Side-chain replacements in a minibinder against the phosphocarrier protein HPr

Target, HPr from Mycoplasmatota: MKKIQVVVKDPVGIHARPASIIAGEANKFKSELKLVSPSGVEGNIKSIINLMSLGIKQNDHITIKAEGTDEEEALNAIKAVLEKHQVI

Starting design, an 89-residue minibinder: SRARRLAERFAREVEELAGLSEEEKALEIWSRFSREEQIKIIRFLRKNGIPVDPGDVEELALIAYLSMLQALQMGPEALVEAFEEILAQ

In silico complex, binder last:
Amino acid sequence: MKKIQVVVKDPVGIHARPASIIAGEANKFKSELKLVSPSGVEGNIKSIINLMSLGIKQNDHITIKAEGTDEEEALNAIKAVLEKHQVI
Amino acid sequence: SRARRLAERFAREVEELAGLSEEEKALEIWSRFSREEQIKIIRFLRKNGIPVDPGDVEELALIAYLSMLQALQMGPEALVEAFEEILAQ
Repeated sequence: MKKIQVVVKDPVGIHARPASIIAGEANKFKSELKLVSPSGVEGNIKSIINLMSLGIKQNDHITIKAEGTDEEEALNAIKAVLEKHQVI
Repeated sequence: SRARRLAERFAREVEELAGLSEEEKALEIWSRFSREEQIKIIRFLRKNGIPVDPGDVEELALIAYLSMLQALQMGPEALVEAFEEILAQ
């Protein structure tokens, strides 16, 4: 299992379009991918509804966890997508 | 069933509207749901923990569209089941 901690910079947080982009990238990988909210609630990054249910806001400190055969690649890809779309 | 008809309509509309942007497509499809169906979709999203502002129609439409599209991509029966749950609201 690999994990990173990042801080959300998007003024709206993780809303519909970023959630769709993140979930789409996540579904390319076999690993489990979880986002952990500041309150410790986990959401499946591969599910748009699950991601959005976490209510992530600007300035939230979140953890991204990856577990599987491609976990390092998956984690790097999710981080890259978040940076590309200025979510973090 | 009503759920199956809605799922088949959604799949057809996604193809019909392929030339539109995602935002335009989402809004058009949202407008084609009845008021009753729109209310049930809002209740469904809230039941799933999603904070929904009915006044932000663009975001609401996009959430609904992207979620239904994801269900359709899992398989047509997954979308039918989603509409069954929506209609039960």

The site on HPr was formed mainly by two stretches of the chain. One ran from the loop residue His15 into a helix bearing Ala16, Arg17, Ser20, Ala23 and Asn27. The other ran from the loop residues Lys46 and Ser47 into a helix bearing Ile48, Ile49, Met52 and Ser53. The starting binder met this surface chiefly with its helix 4, with further contacts from helix 2, helix 3 and a loop.

All structures and binding outcomes here were computed, and none of the binders was made or assayed. Each round compared one replacement with the reference, meaning the best design up to that point, which was initially the starting design.

In round 1, the loop replacement Ile50Tyr scored below the reference. The binder's Ile50 had rested against target Ile49 and Met52, an aliphatic side chain meeting two nonpolar partners. With tyrosine, the model gave no reliable placement for the binder, so no new contacts could be assigned. The longer, rigid ring and its hydroxyl may have been hard to accommodate there.

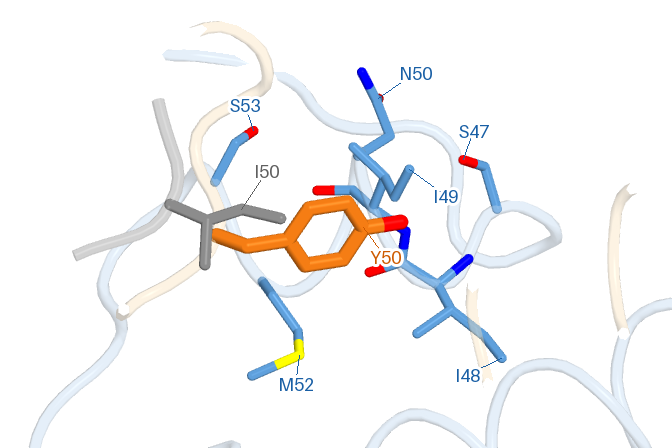
Ile50Tyr overlaid on the reference pose, with the old side chain in gray, the new one in orange and target residues, including Ile49, Met52 and Ser53, in blue. Here and below, any dashes link polar atoms that lie close in one sampled model; a bond that most other predictions lack is treated as absent in the text.

Round 2 made Leu66Val in helix 4, which was expected to reduce affinity. Leu66 had lain against target Ala16 and Ser20, and the variant's binding geometry was uncertain. Small target residues such as these leave the binder to supply the reach, and valine, one carbon shorter than leucine, plausibly fell short.

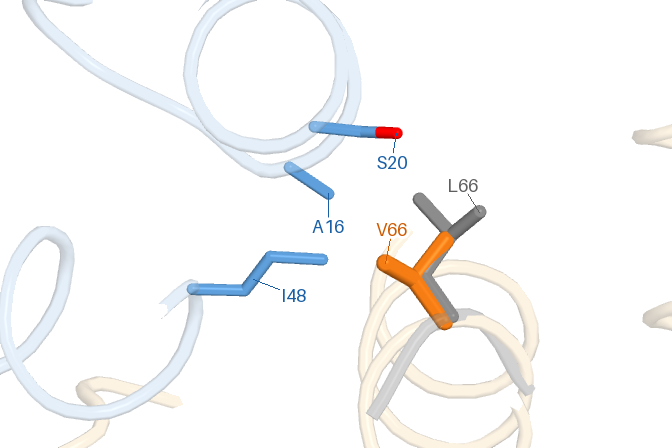
Leu66Val overlaid on the reference pose, with target Ala16, Ser20 and Ile48.

Ile63Val, a turn earlier on the same helix, was predicted to be harmful in round 3. The isoleucine had been in contact with target Met52. Valine kept the branched, nonpolar character with one carbon fewer, yet the complex could not be modelled with confidence, leaving the cause unresolved.

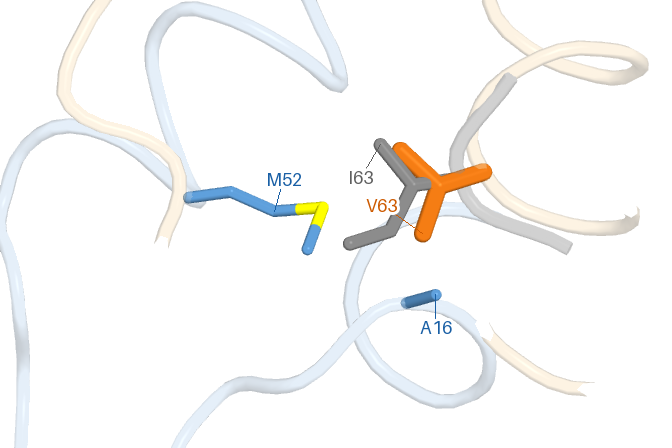
Ile63Val beside target Ala16 and Met52.

With Glu59Asn in helix 4, the binder of round 4 was less likely to bind, by the model. Glu59 had formed a hydrogen bond to the backbone of target Ala16, whereas no dependable arrangement emerged for the asparagine variant. Backbone NH groups near the start of a helix are good partners for a carboxylate, and a shorter, neutral amide probably served them less well.

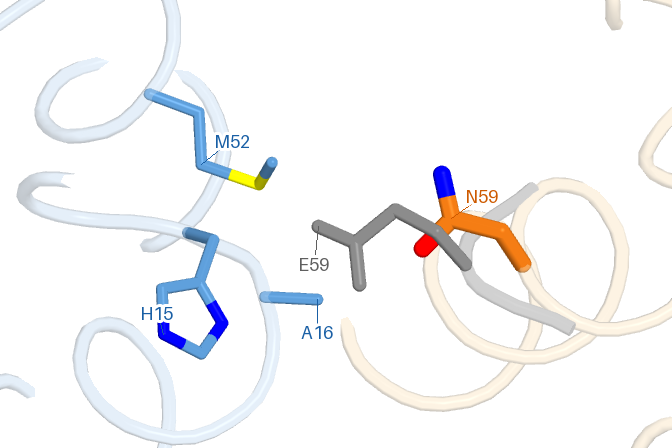
Glu59Asn with target His15, Ala16 and Met52.

Round 5 introduced Leu66Arg, which was expected to hurt. It exchanged the leucine covering target Ala16 and Ser20 for a long, charged side chain, and the binder's position on HPr was left in doubt. Burying that charge close to target Arg17 would probably be costly. Together with the valine result, this suggested that both size and nonpolar character mattered at position 66.

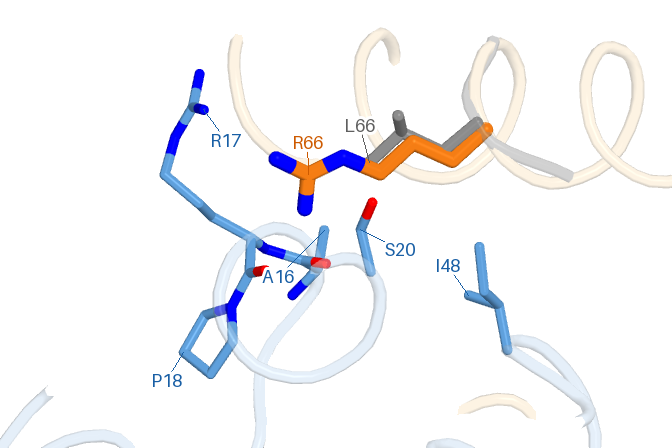
Leu66Arg superimposed on the reference pose, near target Ala16, Arg17 and Ser20.

In round 6, Glu23Trp in helix 2 scored below the reference. Glu23 had made a salt bridge with target Arg17. Tryptophan can in principle stack against an arginine, but the model offered no trustworthy complex to support such a contact. Loss of the charge pair was the simplest explanation.

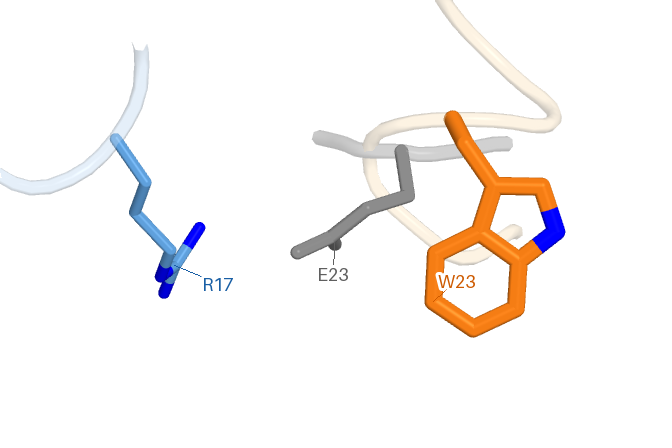
Glu23Trp and target Arg17.

The helix 4 replacement Gln70Glu was expected to reduce affinity in round 7. Gln70 had hydrogen-bonded to the backbone of target Lys46 and Ile48 while also leaning on Ile48, and the variant could not be placed securely. Glutamate has nearly the same shape as glutamine but lacks its NH2 group, so the result pointed to a need for a hydrogen-bond donor, a penalty for burying charge, or both.

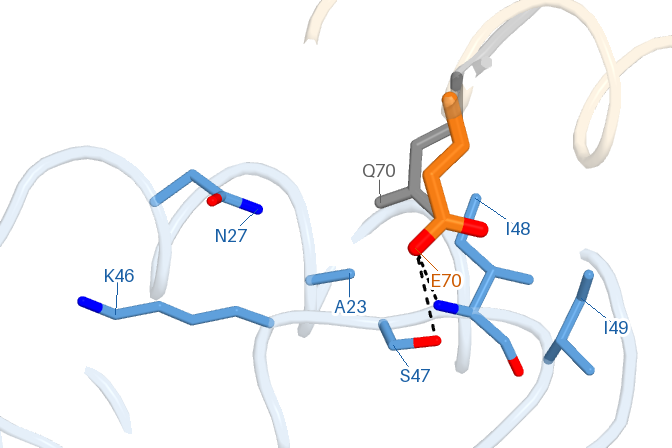
Gln70Glu among target residues including Asn27, Lys46, Ser47 and Ile48.

Round 8 returned to helix 2 with Glu23Tyr, and this was predicted to be harmful. The carboxylate that had paired with target Arg17 was removed, and the tyrosine's contacts could not be established. Two different aromatic residues had now fallen short of glutamate, which strengthened the inference that the negative charge was what counted.

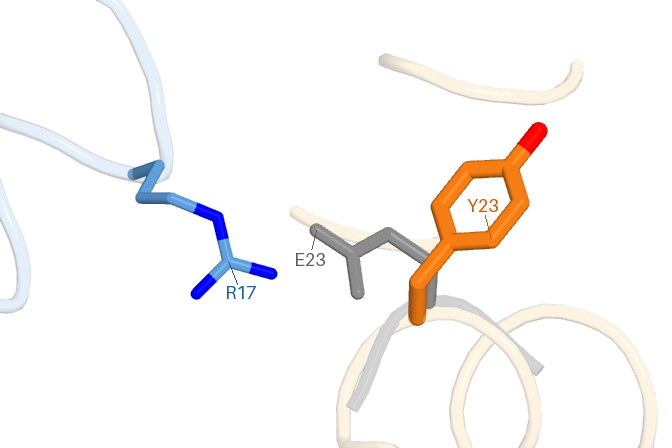
Glu23Tyr overlaid on the reference pose, with target Arg17.

Gln70Thr, in round 9, left the design less likely to bind, by the model. No well-defined complex was obtained. Threonine can donate a hydrogen bond, but it was probably too short to reach the backbone of target Lys46 and Ile48 as glutamine had. Position 70 thus appeared to need both length and a neutral amide.

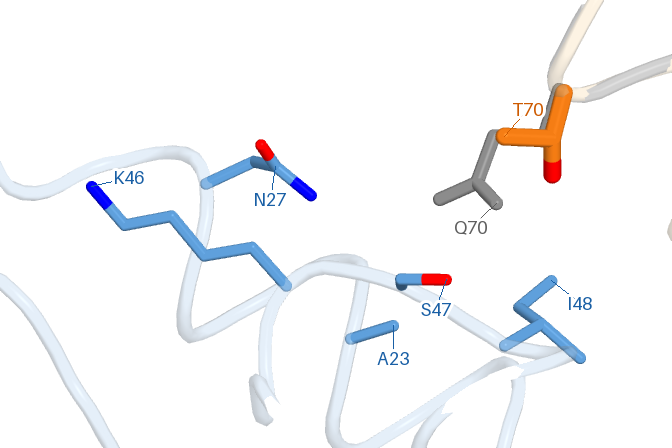
Gln70Thr superimposed on the reference pose, near target Lys46, Ser47 and Ile48.

In round 10, Asn48Glu in helix 3 was expected to hurt. The binder's Asn48 had sat against target Ile49, and the docking of the glutamate variant was uncertain. A carboxylate is costly to strip of water and may have been poorly suited to this nonpolar neighbor.

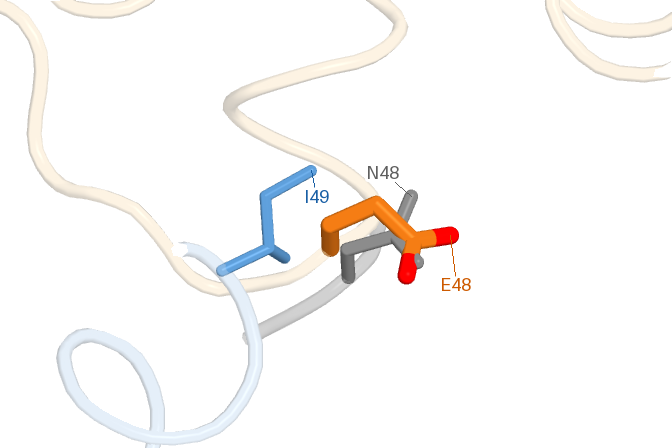
Binder replacement Asn48Glu beside target Ile49.

Round 11 made Ile63Asn, which scored below the reference, still the starting design. A polar amide took the place of the hydrocarbon that had met target Met52, and the model did not settle on a binding mode. Asparagine presumably offered too little nonpolar surface to the methionine.

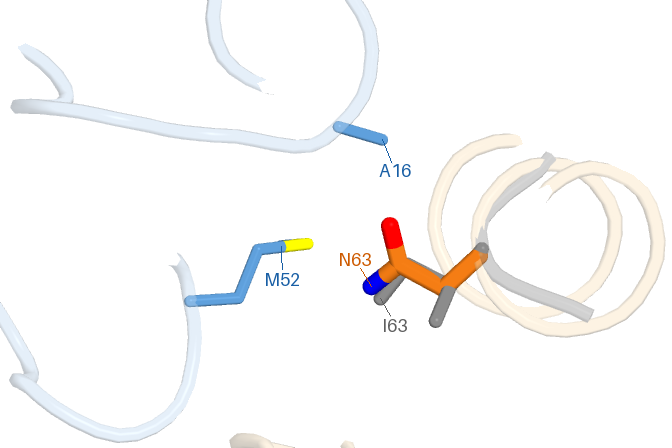
Ile63Asn overlaid on the reference pose, with target Ala16 and Met52.

In round 12, Leu45Phe in helix 3 was expected to enhance affinity. Leu45 had made no consistent contact with HPr, whereas Phe45 reached target Ile49. The larger ring probably buried more of this hydrophobic side chain, which binder residues 48, 50 and 67 already bordered. The replacement was carried forward in the new reference.

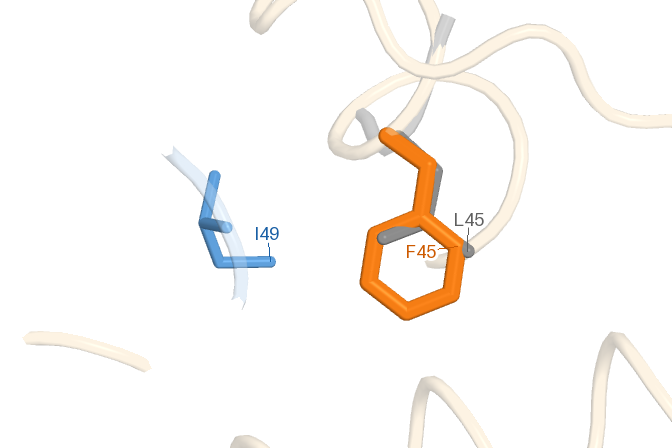
Leu45Phe and target Ile49.

Ile63Thr, added in round 13, scored far above the Phe45 reference. Thr63 lay against target Met52 as isoleucine had, and farther along helix 4 the binder's Gln70 picked up a contact with target Ser47. Threonine combines a methyl group for packing with a small polar group, a mixture that neither valine nor asparagine offers and that may have suited this spot. Those two had been tried without Phe45, however, and the contacts did not explain the size of the gain. The reference now carried Leu45Phe + Ile63Thr.

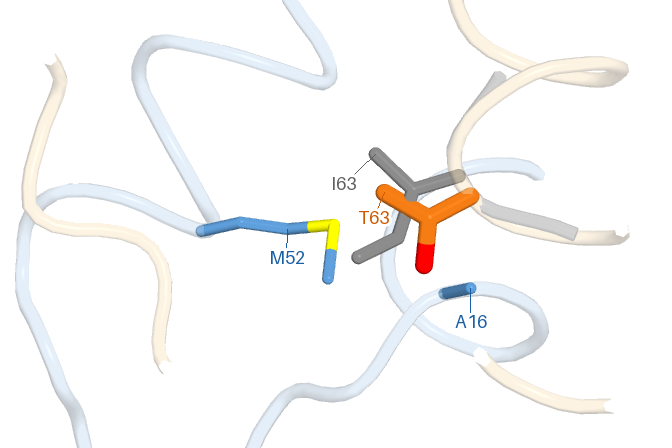
Ile63Thr beside target Ala16 and Met52.

Round 14 introduced Glu59Arg, which was predicted to be very harmful. The hydrogen bond to the backbone of target Ala16 was lost, and Arg59 only grazed target Val12. An arginine side chain cannot accept a hydrogen bond from a backbone NH, and its charge is ill matched to the start of a helix. As with asparagine, the result was consistent with a preference for a carboxylate, and Glu59 stayed.

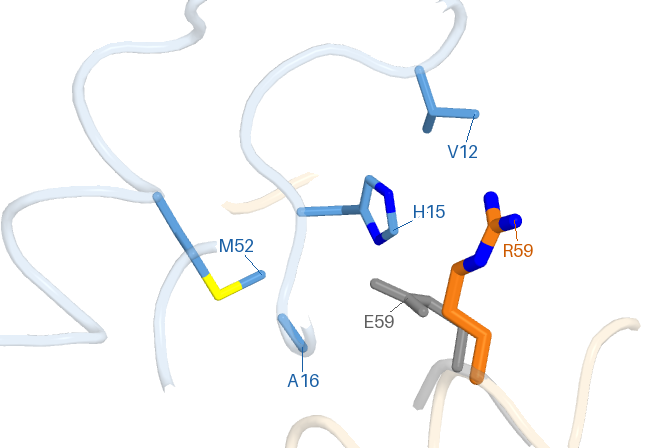
Glu59Arg with target Val12, His15, Ala16 and Met52.

In round 15, Asn48Lys was expected to help. Lys48 kept the contact with target Ile49, and the binder's nearby Ile50 gained one with target Ser53. Lysine can lay its methylene chain along a nonpolar residue while holding its charge out in water, which the shorter glutamate, tried on the starting design, may have been unable to do. No salt bridge was seen that would account for the difference. Lys48 joined the reference.

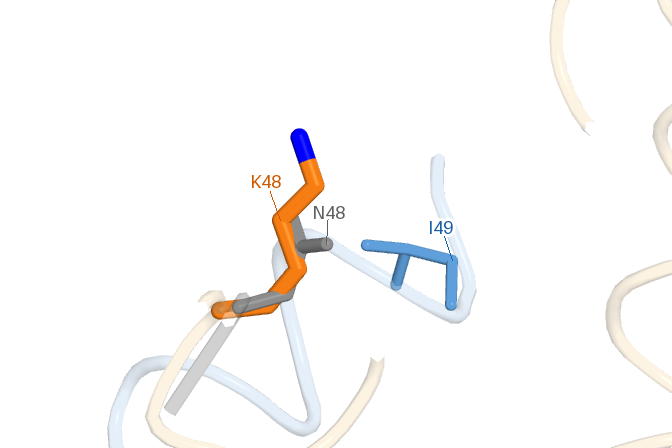
Binder replacement Asn48Lys beside target Ile49.

With Ser67Phe in helix 4, the binder of round 16 was far less likely to bind, by the model. Both serine and phenylalanine touched target Ile49, so the contacts alone did not account for the drop. With binder residues 45, 48 and 50 already around that isoleucine, a further ring may have crowded the interface. Ser67 was retained.

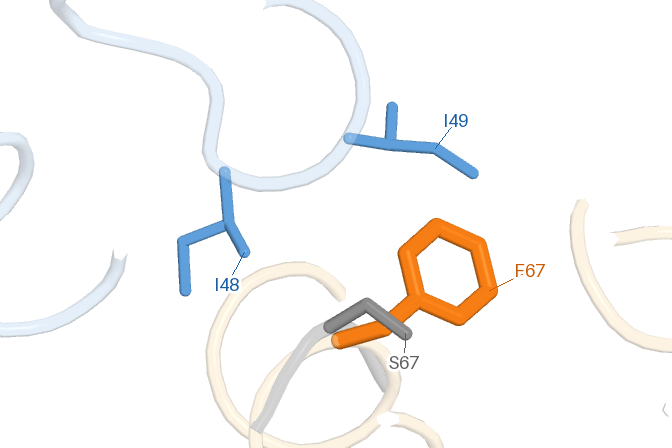
Ser67Phe with target Ile48 and Ile49.

The best design of the series was Leu45Phe + Asn48Lys + Ile63Thr. It scored far above the starting design, and its interface was predicted with confidence.

Final design: SRARRLAERFAREVEELAGLSEEEKALEIWSRFSREEQIKIIRFFRKKGIPVDPGDVEELALTAYLSMLQALQMGPEALVEAFEEILAQ

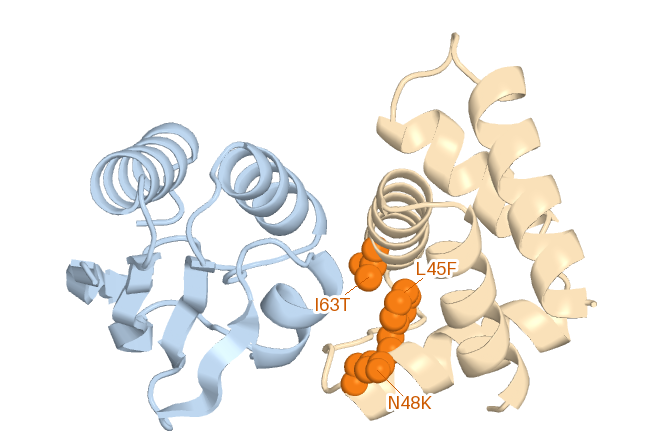
The whole final complex, with HPr in pale blue, the binder in pale orange and the side chains of Phe45, Lys48 and Thr63 as orange spheres.

Overall, the predictions favored a binder that enclosed target Ile49 with side chains sized to their positions: an aromatic ring at 45, a long, flexible lysine at 48, an aliphatic isoleucine at 50 and a small serine at 67. Ile50 also covered target Met52 and Ser53. Threonine was the preferred residue at 63, against target Met52, and leucine at 66, over target Ala16 and Ser20. Around this packing, the predictions favored keeping the polar anchors, with Glu23 paired to target Arg17, Glu59 bonded to the backbone of target Ala16, and the neutral amide of Gln70 bonded to the backbone of target Lys46 and Ile48.

The predictions argued against aromatic residues at binder positions 23, 50 and 67, glutamate at 48 or 70, arginine at 59 or 66, shorter side chains at 59, 66 and 70, and valine or asparagine at 63. Added bulk was favored on helix 3, where it could reach toward target Ile49, but phenylalanine directed at the same residue from helix 4 was strongly disfavored.